An aspartate on one of the target's helices, lying beside an exposed strand edge, was the landmark of this site. The target was a thioesterase domain-containing protein from Mycobacteriaceae, and the binder was a 67-residue minibinder. All structures and binding outcomes here were computed, and none was checked by experiment.

Target: MSHDGSAPDAAWWHPASDQDADWLTWANALPYCRDLGLVCVELNVDSATFRMERSTLTPNPNGAVNGGTVAAAADQIMGALTMRQSDKGLLPATGSLHIQFHRPAGAPLTFRATVLGGGRRTKFVEVVVEDRNGDRCATSQGTMIAGGSSGPPLPSS

Starting binder: DDDDDVVIVRVPHHDPDNPDLATIDVEHHPPNGEPTITQREFHRIIIETVLRAQAGEDVEQVFTRPR

Computed backbone of the complex, before any changes:
Amino acid sequence: MSHDGSAPDAAWWHPASDQDADWLTWANALPYCRDLGLVCVELNVDSATFRMERSTLTPNPNGAVNGGTVAAAADQIMGALTMRQSDKGLLPATGSLHIQFHRPAGAPLTFRATVLGGGRRTKFVEVVVEDRNGDRCATSQGTMIAGGSSGPPLPSS
Amino acid sequence: DDDDDVVIVRVPHHDPDNPDLATIDVEHHPPNGEPTITQREFHRIIIETVLRAQAGEDVEQVFTRPR
Repeated sequence: MSHDGSAPDAAWWHPASDQDADWLTWANALPYCRDLGLVCVELNVDSATFRMERSTLTPNPNGAVNGGTVAAAADQIMGALTMRQSDKGLLPATGSLHIQFHRPAGAPLTFRATVLGGGRRTKFVEVVVEDRNGDRCATSQGTMIAGGSSGPPLPSS
Repeated sequence: DDDDDVVIVRVPHHDPDNPDLATIDVEHHPPNGEPTITQREFHRIIIETVLRAQAGEDVEQVFTRPR
């Protein structure tokens, strides 16, 4: 039995290689990103960009995405970037997340994530959210623990 | 039960005149550092707690178990 993090097309383990294109494909295959309506535009070693065209999870009066949904999206993005920052076989887990909303989160949204620092087992990540006009509508910081078991393994095959 | 994840979601100082302007704090305490809830369950807890806070309920501490 091997848990080396190599799983083709599966979103729960490391991509086949460390190339940016494989990380992008991996991120866009994550079921959790699809559930939230997130599309990965870029997933680099220490930064990422995701977009959300609209929320399908919650209705929002006045066209704004519900703050809980935006928080869940920011968490997913922090996890994805932490995954790229982590050794194979280490899965991210959220320790804490703080988010402030400065104006309504009018979709389409752009999420810009940056690793702020950390060590092997702890990553600090910032996500800035821009509304449809490119204006900052939310800012967040999270503490991610690398080495938690946050996803199920693939079904035995 | 001490074997469950603890998820705490706070929505302090919600402004009823501006419901989309908020601060949200989330803490996650997996047992022994090993989450027993899925990422979908974690996100559902966040979303549902925020919706309840916007309807006038207080911040909750939620213990999560598999369905």

That aspartate was Asp75, and the strand ran through Gly95 to Phe101. Below, mutations are always in the binder, and the partners they touch belong to the target.

The first step changed glutamate 34 to glutamine and valine 50 to alanine. Glu34 had hydrogen-bonded to Ser149, and Val50 had rested on Gly68. When these were introduced, predicted binding improved, and this became the working design. Both new residues only grazed the target, but binder Asp20 gained hydrogen bonds to Asn60 and Asn62, and binder Ile47 reached Leu57. The smaller alanine may have let its helix settle differently.

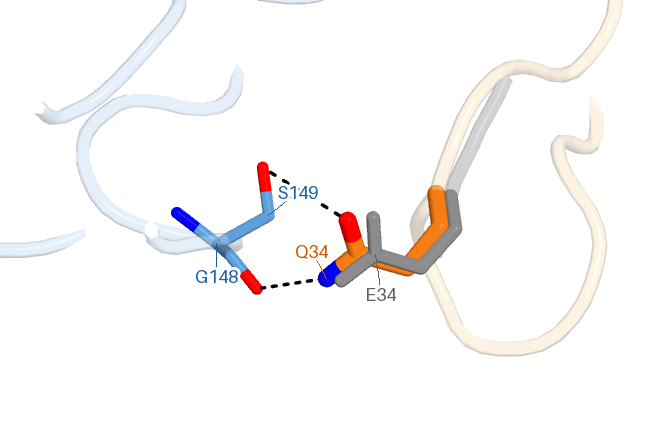
Glutamate 34 to glutamine near Gly148 and Ser149, with the old side chain gray, the new one orange and target residues blue. Here and below, any dashes link polar atoms that lie close in one sampled model; the text follows the consensus of the predictions, so the two can differ.

Next came alanine 22 to valine and isoleucine 24 to valine. These residues paired through their backbones with Phe101 and Ile99, respectively, and Ile24 packed against both. In this binder, the pair sharply reduced predicted binding. Backbone pairing survived, but Val24 fell short of Phe101, which Val22 now touched, and binder Asp20 lost its hydrogen bonds. Isoleucine's extra carbon may have mattered.

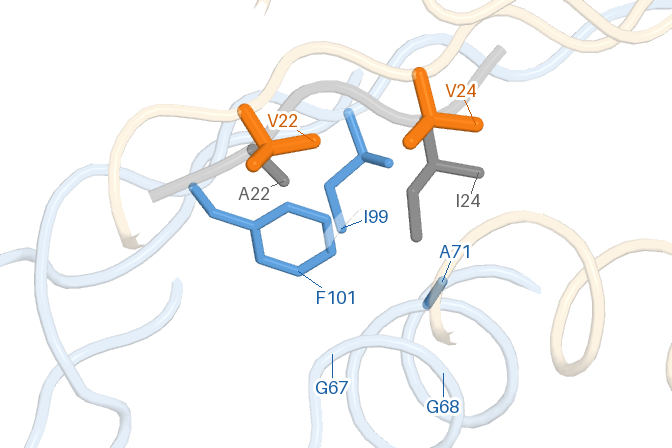
Isoleucine 24 to valine and alanine 22 to valine beside Ile99 and Phe101.

The third step made threonine 23 to isoleucine and isoleucine 24 to arginine. Thr23 had only skimmed the strand that Ile24 packed on. Due to these mutations, the modelled interaction was badly undermined. Ile23 made little contact, Arg24 kept only its backbone bond, and binder Ala22 unpaired from Phe101. A charged side chain probably suited this nonpolar patch poorly.

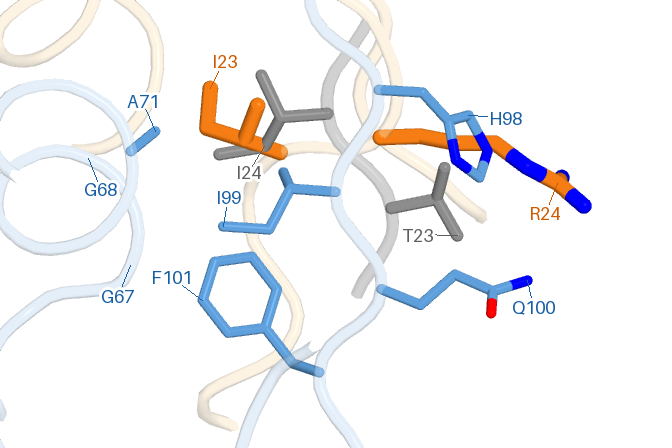
Isoleucine 24 to arginine and threonine 23 to isoleucine along His98 to Phe101.

Glutamine 34 to tyrosine was combined with phenylalanine 42 to histidine. Gln34 had brushed Gly148 and Ser149, while Phe42 had leaned on Asp75 and Thr94. Should both be adopted, the prediction went, the target would be held more weakly. Neither new ring made much contact, so losing the phenylalanine's packing was the likelier cause.

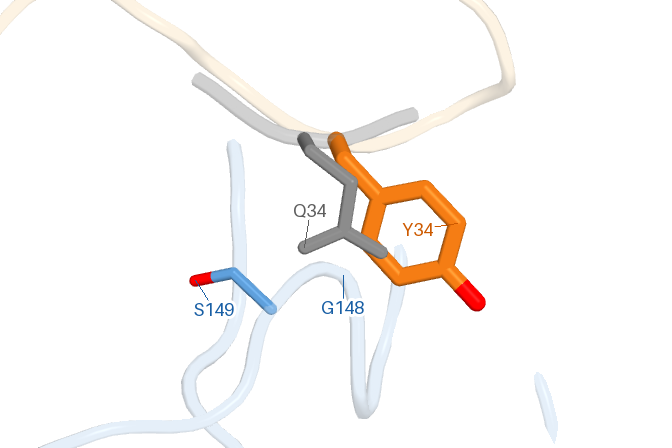
Glutamine 34 to tyrosine near Gly148 and Ser149.

Then came arginine 40 to tyrosine and glutamine 54 to serine. Arg40 had lain against Tyr32 and formed a salt bridge with Asp35, and Gln54 had hydrogen-bonded to Asn60 and Asn66. With these introduced, predicted binding declined steeply, and no reliable complex emerged. Tyrosine lacks the charge and serine the reach, so either could have been responsible.

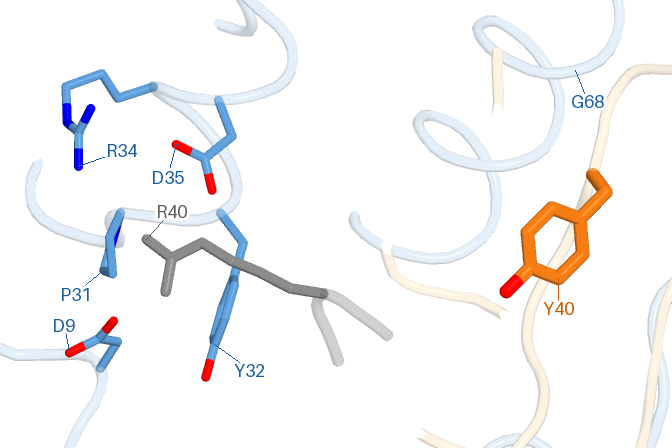
Arginine 40 to tyrosine near Tyr32 and Asp35, with the variant laid onto the earlier design's pose.

The sixth step paired leucine 21 to asparagine with alanine 22 to valine. Leu21 had packed on His102 and Arg103, next to Ala22's backbone bond with Phe101. Together they reduced computed binding. Val22 kept that bond, but Asn21 scarcely reached the target and binder Asp20 lost its hydrogen bonds. Leucine's nonpolar bulk may have helped seat this loop.

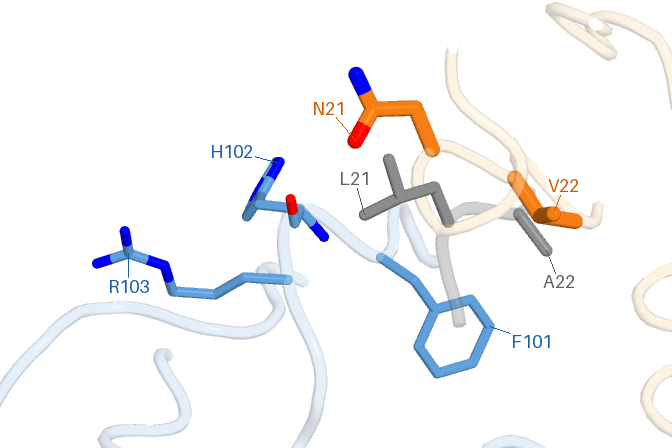
Leucine 21 to asparagine and alanine 22 to valine by Phe101, His102 and Arg103.

Aspartate 20 to glutamate went in with isoleucine 46 to methionine. Asp20 had bonded to Asn60 and Asn62 and touched Pro104, while Ile46 had grazed Gly68 and Ala71. Owing to these mutations, the predicted interaction was undermined. Met46 packed on Ala71, but Glu20 made neither hydrogen bond. One more methylene probably misplaced the carboxylate.

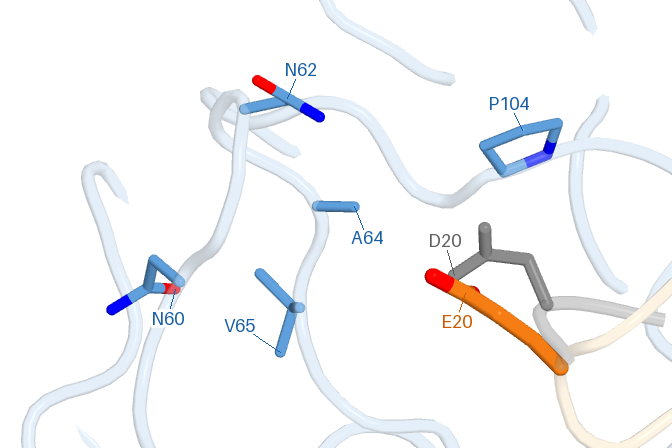
Aspartate 20 to glutamate near Asn60, Asn62 and Pro104.

The next mutations were histidine 43 to leucine and leucine 51 to isoleucine. His43 had nestled against Ala72, Asp75 and Gln76, hydrogen-bonding to Asp75 and the Ala72 backbone, whereas Leu51 had just reached Asn66. Were these adopted, the target was expected to be held far more weakly. Ile51 stayed peripheral, Leu43 packed without either bond, and binder Arg40 lost its salt bridge. Covering Asp75 without a polar partner was a plausible cost.

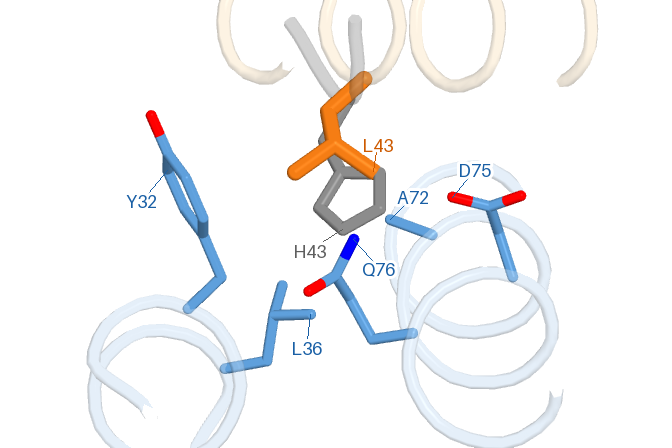
Histidine 43 to leucine among Tyr32, Ala72, Asp75 and Gln76.

Aspartate 25 to leucine accompanied histidine 43 to proline, replacing the hydrogen-bond partners of His98 and Asp75, respectively. When they were introduced, predicted binding fell drastically, and the binder could not be placed with confidence. Neither side chain could make those bonds, and proline probably also disturbed the binder's helix.

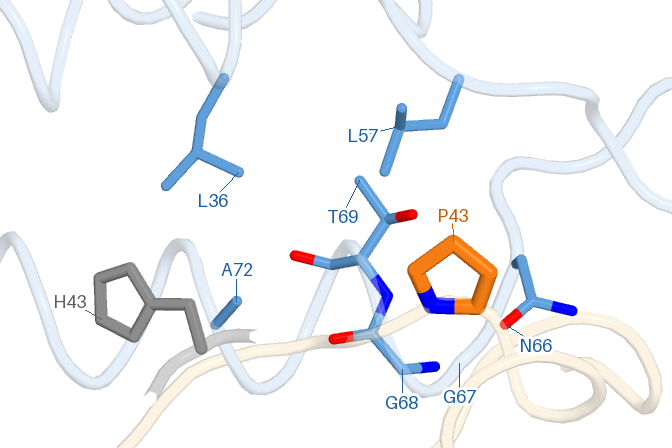
Histidine 43 to proline near Gly68, Thr69 and Ala72, with the variant overlaid on the earlier design's pose.

The tenth step made leucine 21 to threonine and phenylalanine 42 to alanine. Leu21 had covered His102 and Arg103, and Phe42 had covered Asp75 and Thr94. In this binder, the two greatly reduced predicted binding, leaving no trustworthy arrangement. Shrinking both side chains presumably removed too much packing.

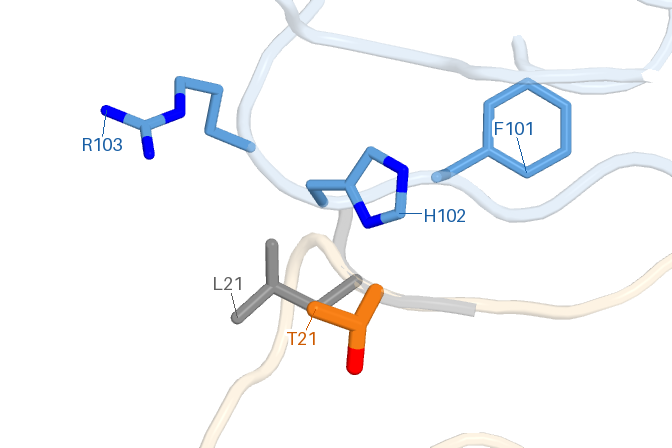
Leucine 21 to threonine beside Phe101, His102 and Arg103.

Alanine 22 to leucine was tried with threonine 23 to valine. Ala22 had offered its backbone to Phe101, and Thr23 had lightly touched His98 through Gln100. Due to this pair, the modelled interaction was reinforced, and both joined the working design. Leu22 kept the backbone bond, Val23 remained a light contact, and binder Asp25 stopped packing on His98. The contacts did not explain the gain, although valine generally favors strands.

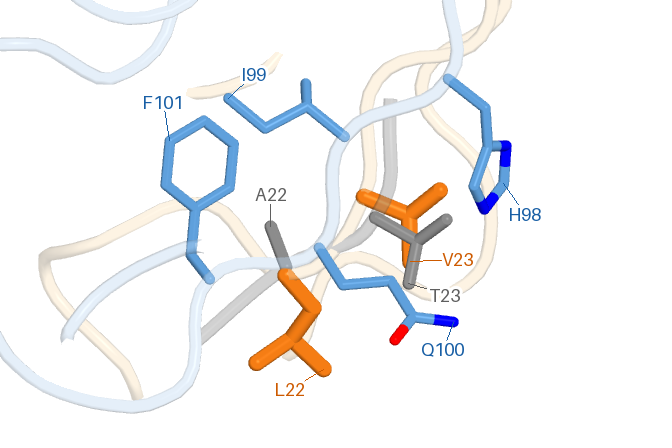
Alanine 22 to leucine and threonine 23 to valine along His98 to Phe101.

Histidine 28 to alanine and asparagine 32 to threonine followed. His28 had bonded to the backbones of Thr94 and Gly95, while Asn32 had grazed Gly148. Should these be adopted, the target was predicted to be held much more weakly, and no dependable binding geometry was found. Alanine cannot replace the side-chain bond to Thr94, which may have secured this end of the strand.

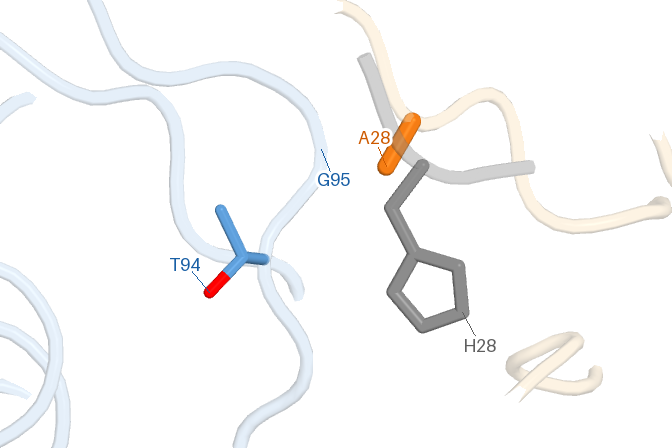
Histidine 28 to alanine beside Thr94 and Gly95.

Proline 35 to isoleucine came alone, at a loop position resting on Ala93. With it in the working design, predicted binding declined sharply. Ile35 kept Ala93 and added Gly148, yet binder Pro30 left Ile145 and binder Asp20 lost its hydrogen bonds. Proline's rigidity probably held the loop in a shape that mattered to distant contacts.

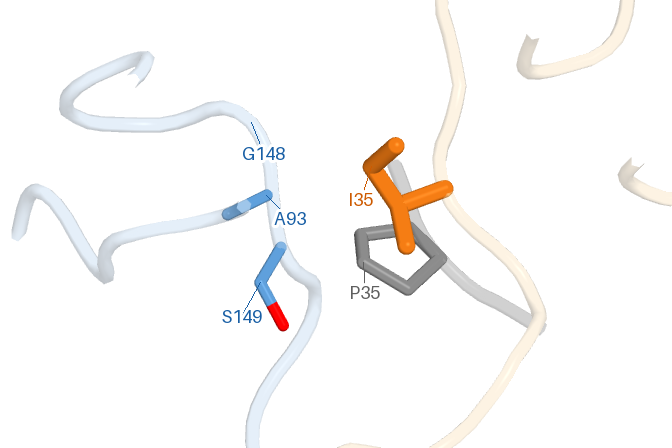
Proline 35 to isoleucine near Ala93, Gly148 and Ser149.

Isoleucine 24 to tryptophan was paired with aspartate 25 to lysine. Ile24 had fitted against Ile99 and Phe101, and Asp25 had bonded to His98. These mutations severely reduced computed binding, and no credible complex resulted. Tryptophan may have been too bulky, and the charge reversal could also have hurt.

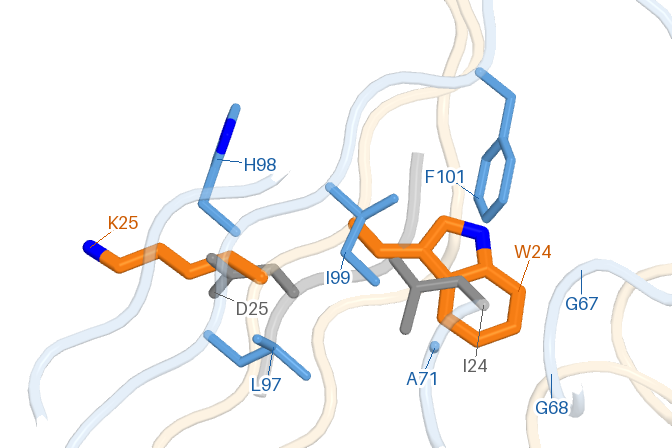
Isoleucine 24 to tryptophan and aspartate 25 to lysine near His98, Ile99 and Phe101.

The fifteenth step made isoleucine 24 to valine and isoleucine 47 to valine. Ile24 had touched Ile99 and Phe101, and Ile47 had spanned Leu57, Gly68 and Ala72. Because of these mutations, the predicted interaction was heavily undermined. Val24 again missed Phe101, and Val47 kept only Gly68, suggesting that the shorter side chains left gaps.

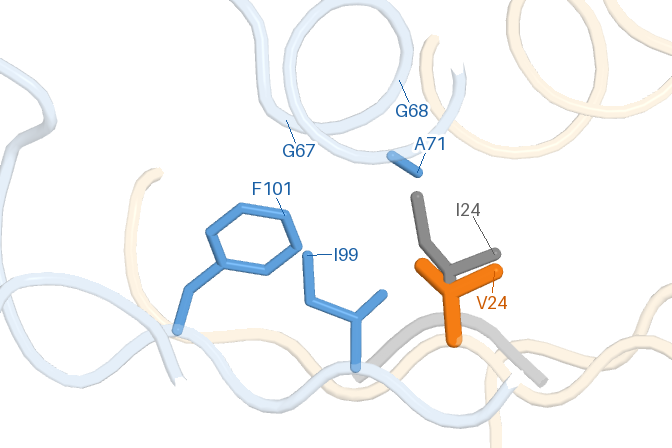
Isoleucine 24 to valine by Ile99 and Phe101.

Glutamine 34 to arginine then replaced a residue that just brushed Ser149 and Ser150. Were it adopted, the target was expected to be held about equally tightly. Arg34 only skimmed Gly148 and Ser150, so its charge apparently had little to act on.

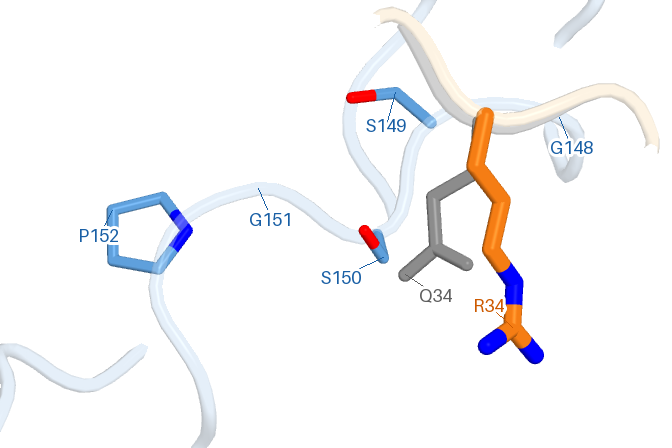
Glutamine 34 to arginine near Gly148, Ser149 and Ser150.

Glutamine 34 to glutamate restored the starting residue at that same light contact. When it was introduced, predicted binding held roughly steady, and the working design kept glutamine. Glu34 did not recover its hydrogen bond to Ser149. This indifference suggested that the first step's gain owed more to Ala50.

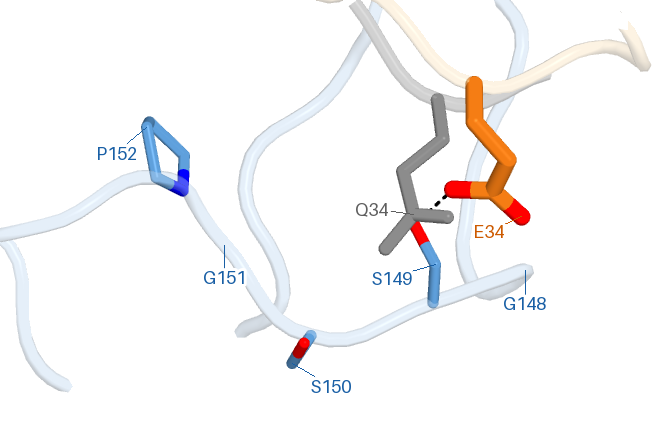
Glutamine 34 to glutamate near Gly148, Ser149 and Ser150.

Proline 19 to leucine changed a loop residue that had packed on Asn62. In this binder, it boosted predicted binding and entered the working design. Leu19 lay against Pro61 instead, while binder Val23 and His28 gained packing on Gln100 and Thr94, respectively. The target's proline ring probably offered leucine a good nonpolar surface.

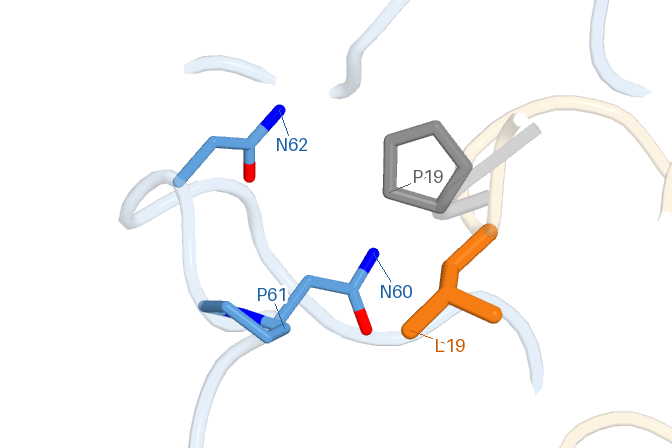
Proline 19 to leucine beside Asn60, Pro61 and Asn62.

Histidine 43 to tryptophan was combined with isoleucine 46 to tyrosine. His43 had bonded to Asp75 and Ala72, and Ile46 had grazed Gly68, Ala71 and Ala72. Due to these mutations, the modelled interaction was undermined. Trp43 packed on Asp35, Leu36 and Ala72 without histidine's bonds, and binder Gln39 lost Tyr32 and Gln76. Tyr46 packed more fully and bonded to Asp75, but that apparently did not compensate.

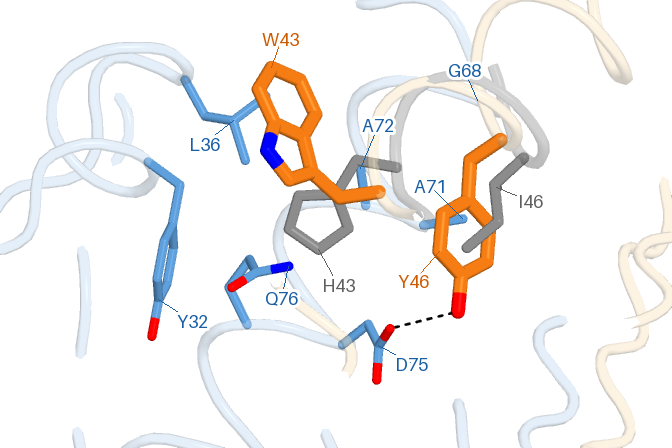
Histidine 43 to tryptophan and isoleucine 46 to tyrosine around Leu36, Ala72 and Asp75.

The best design carried Leu19, Leu22, Val23, Gln34 and Ala50. Its interface was confidently modelled, and it was predicted to bind far better than the start.

Best binder: DDDDDVVIVRVPHHDPDNLDLLVIDVEHHPPNGQPTITQREFHRIIIETALRAQAGEDVEQVFTRPR

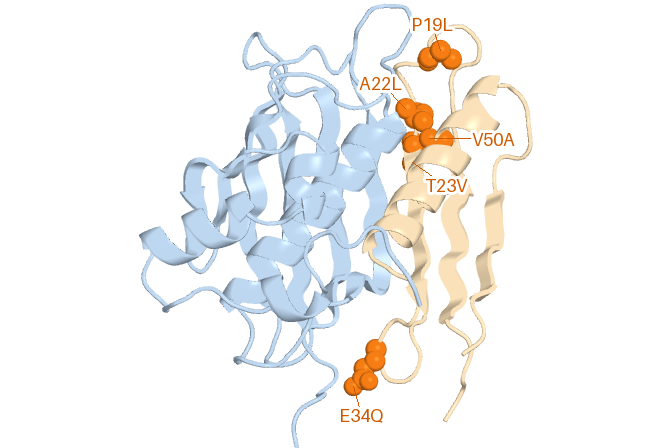
The whole final complex, with the target pale blue, the binder pale orange and side chains that differ from the start as orange spheres.

The predictions favored a binder whose residues 22 to 28 paired with the target's strand edge, with isoleucine at 24 against Ile99 and Phe101 and histidine at 28 by Thr94. On the binder's helix, they favored histidine at 43 for Asp75, arginine at 40 for Asp35, phenylalanine at 42, isoleucine at 47 over Gly68 and Ala72, and glutamine at 54 for Asn66. In its loops, they favored leucine at 19 and 21, a short carboxylate at 20 and proline at 35, while position 34 accepted either charge.

Most mutations came in pairs, so only the preferences at 19, 34 and 35 were isolated. With that caution, the predictions argued against resizing or charging binder Ile24, shrinking the main packing residues, and trading well-placed hydrogen bonds for bulk.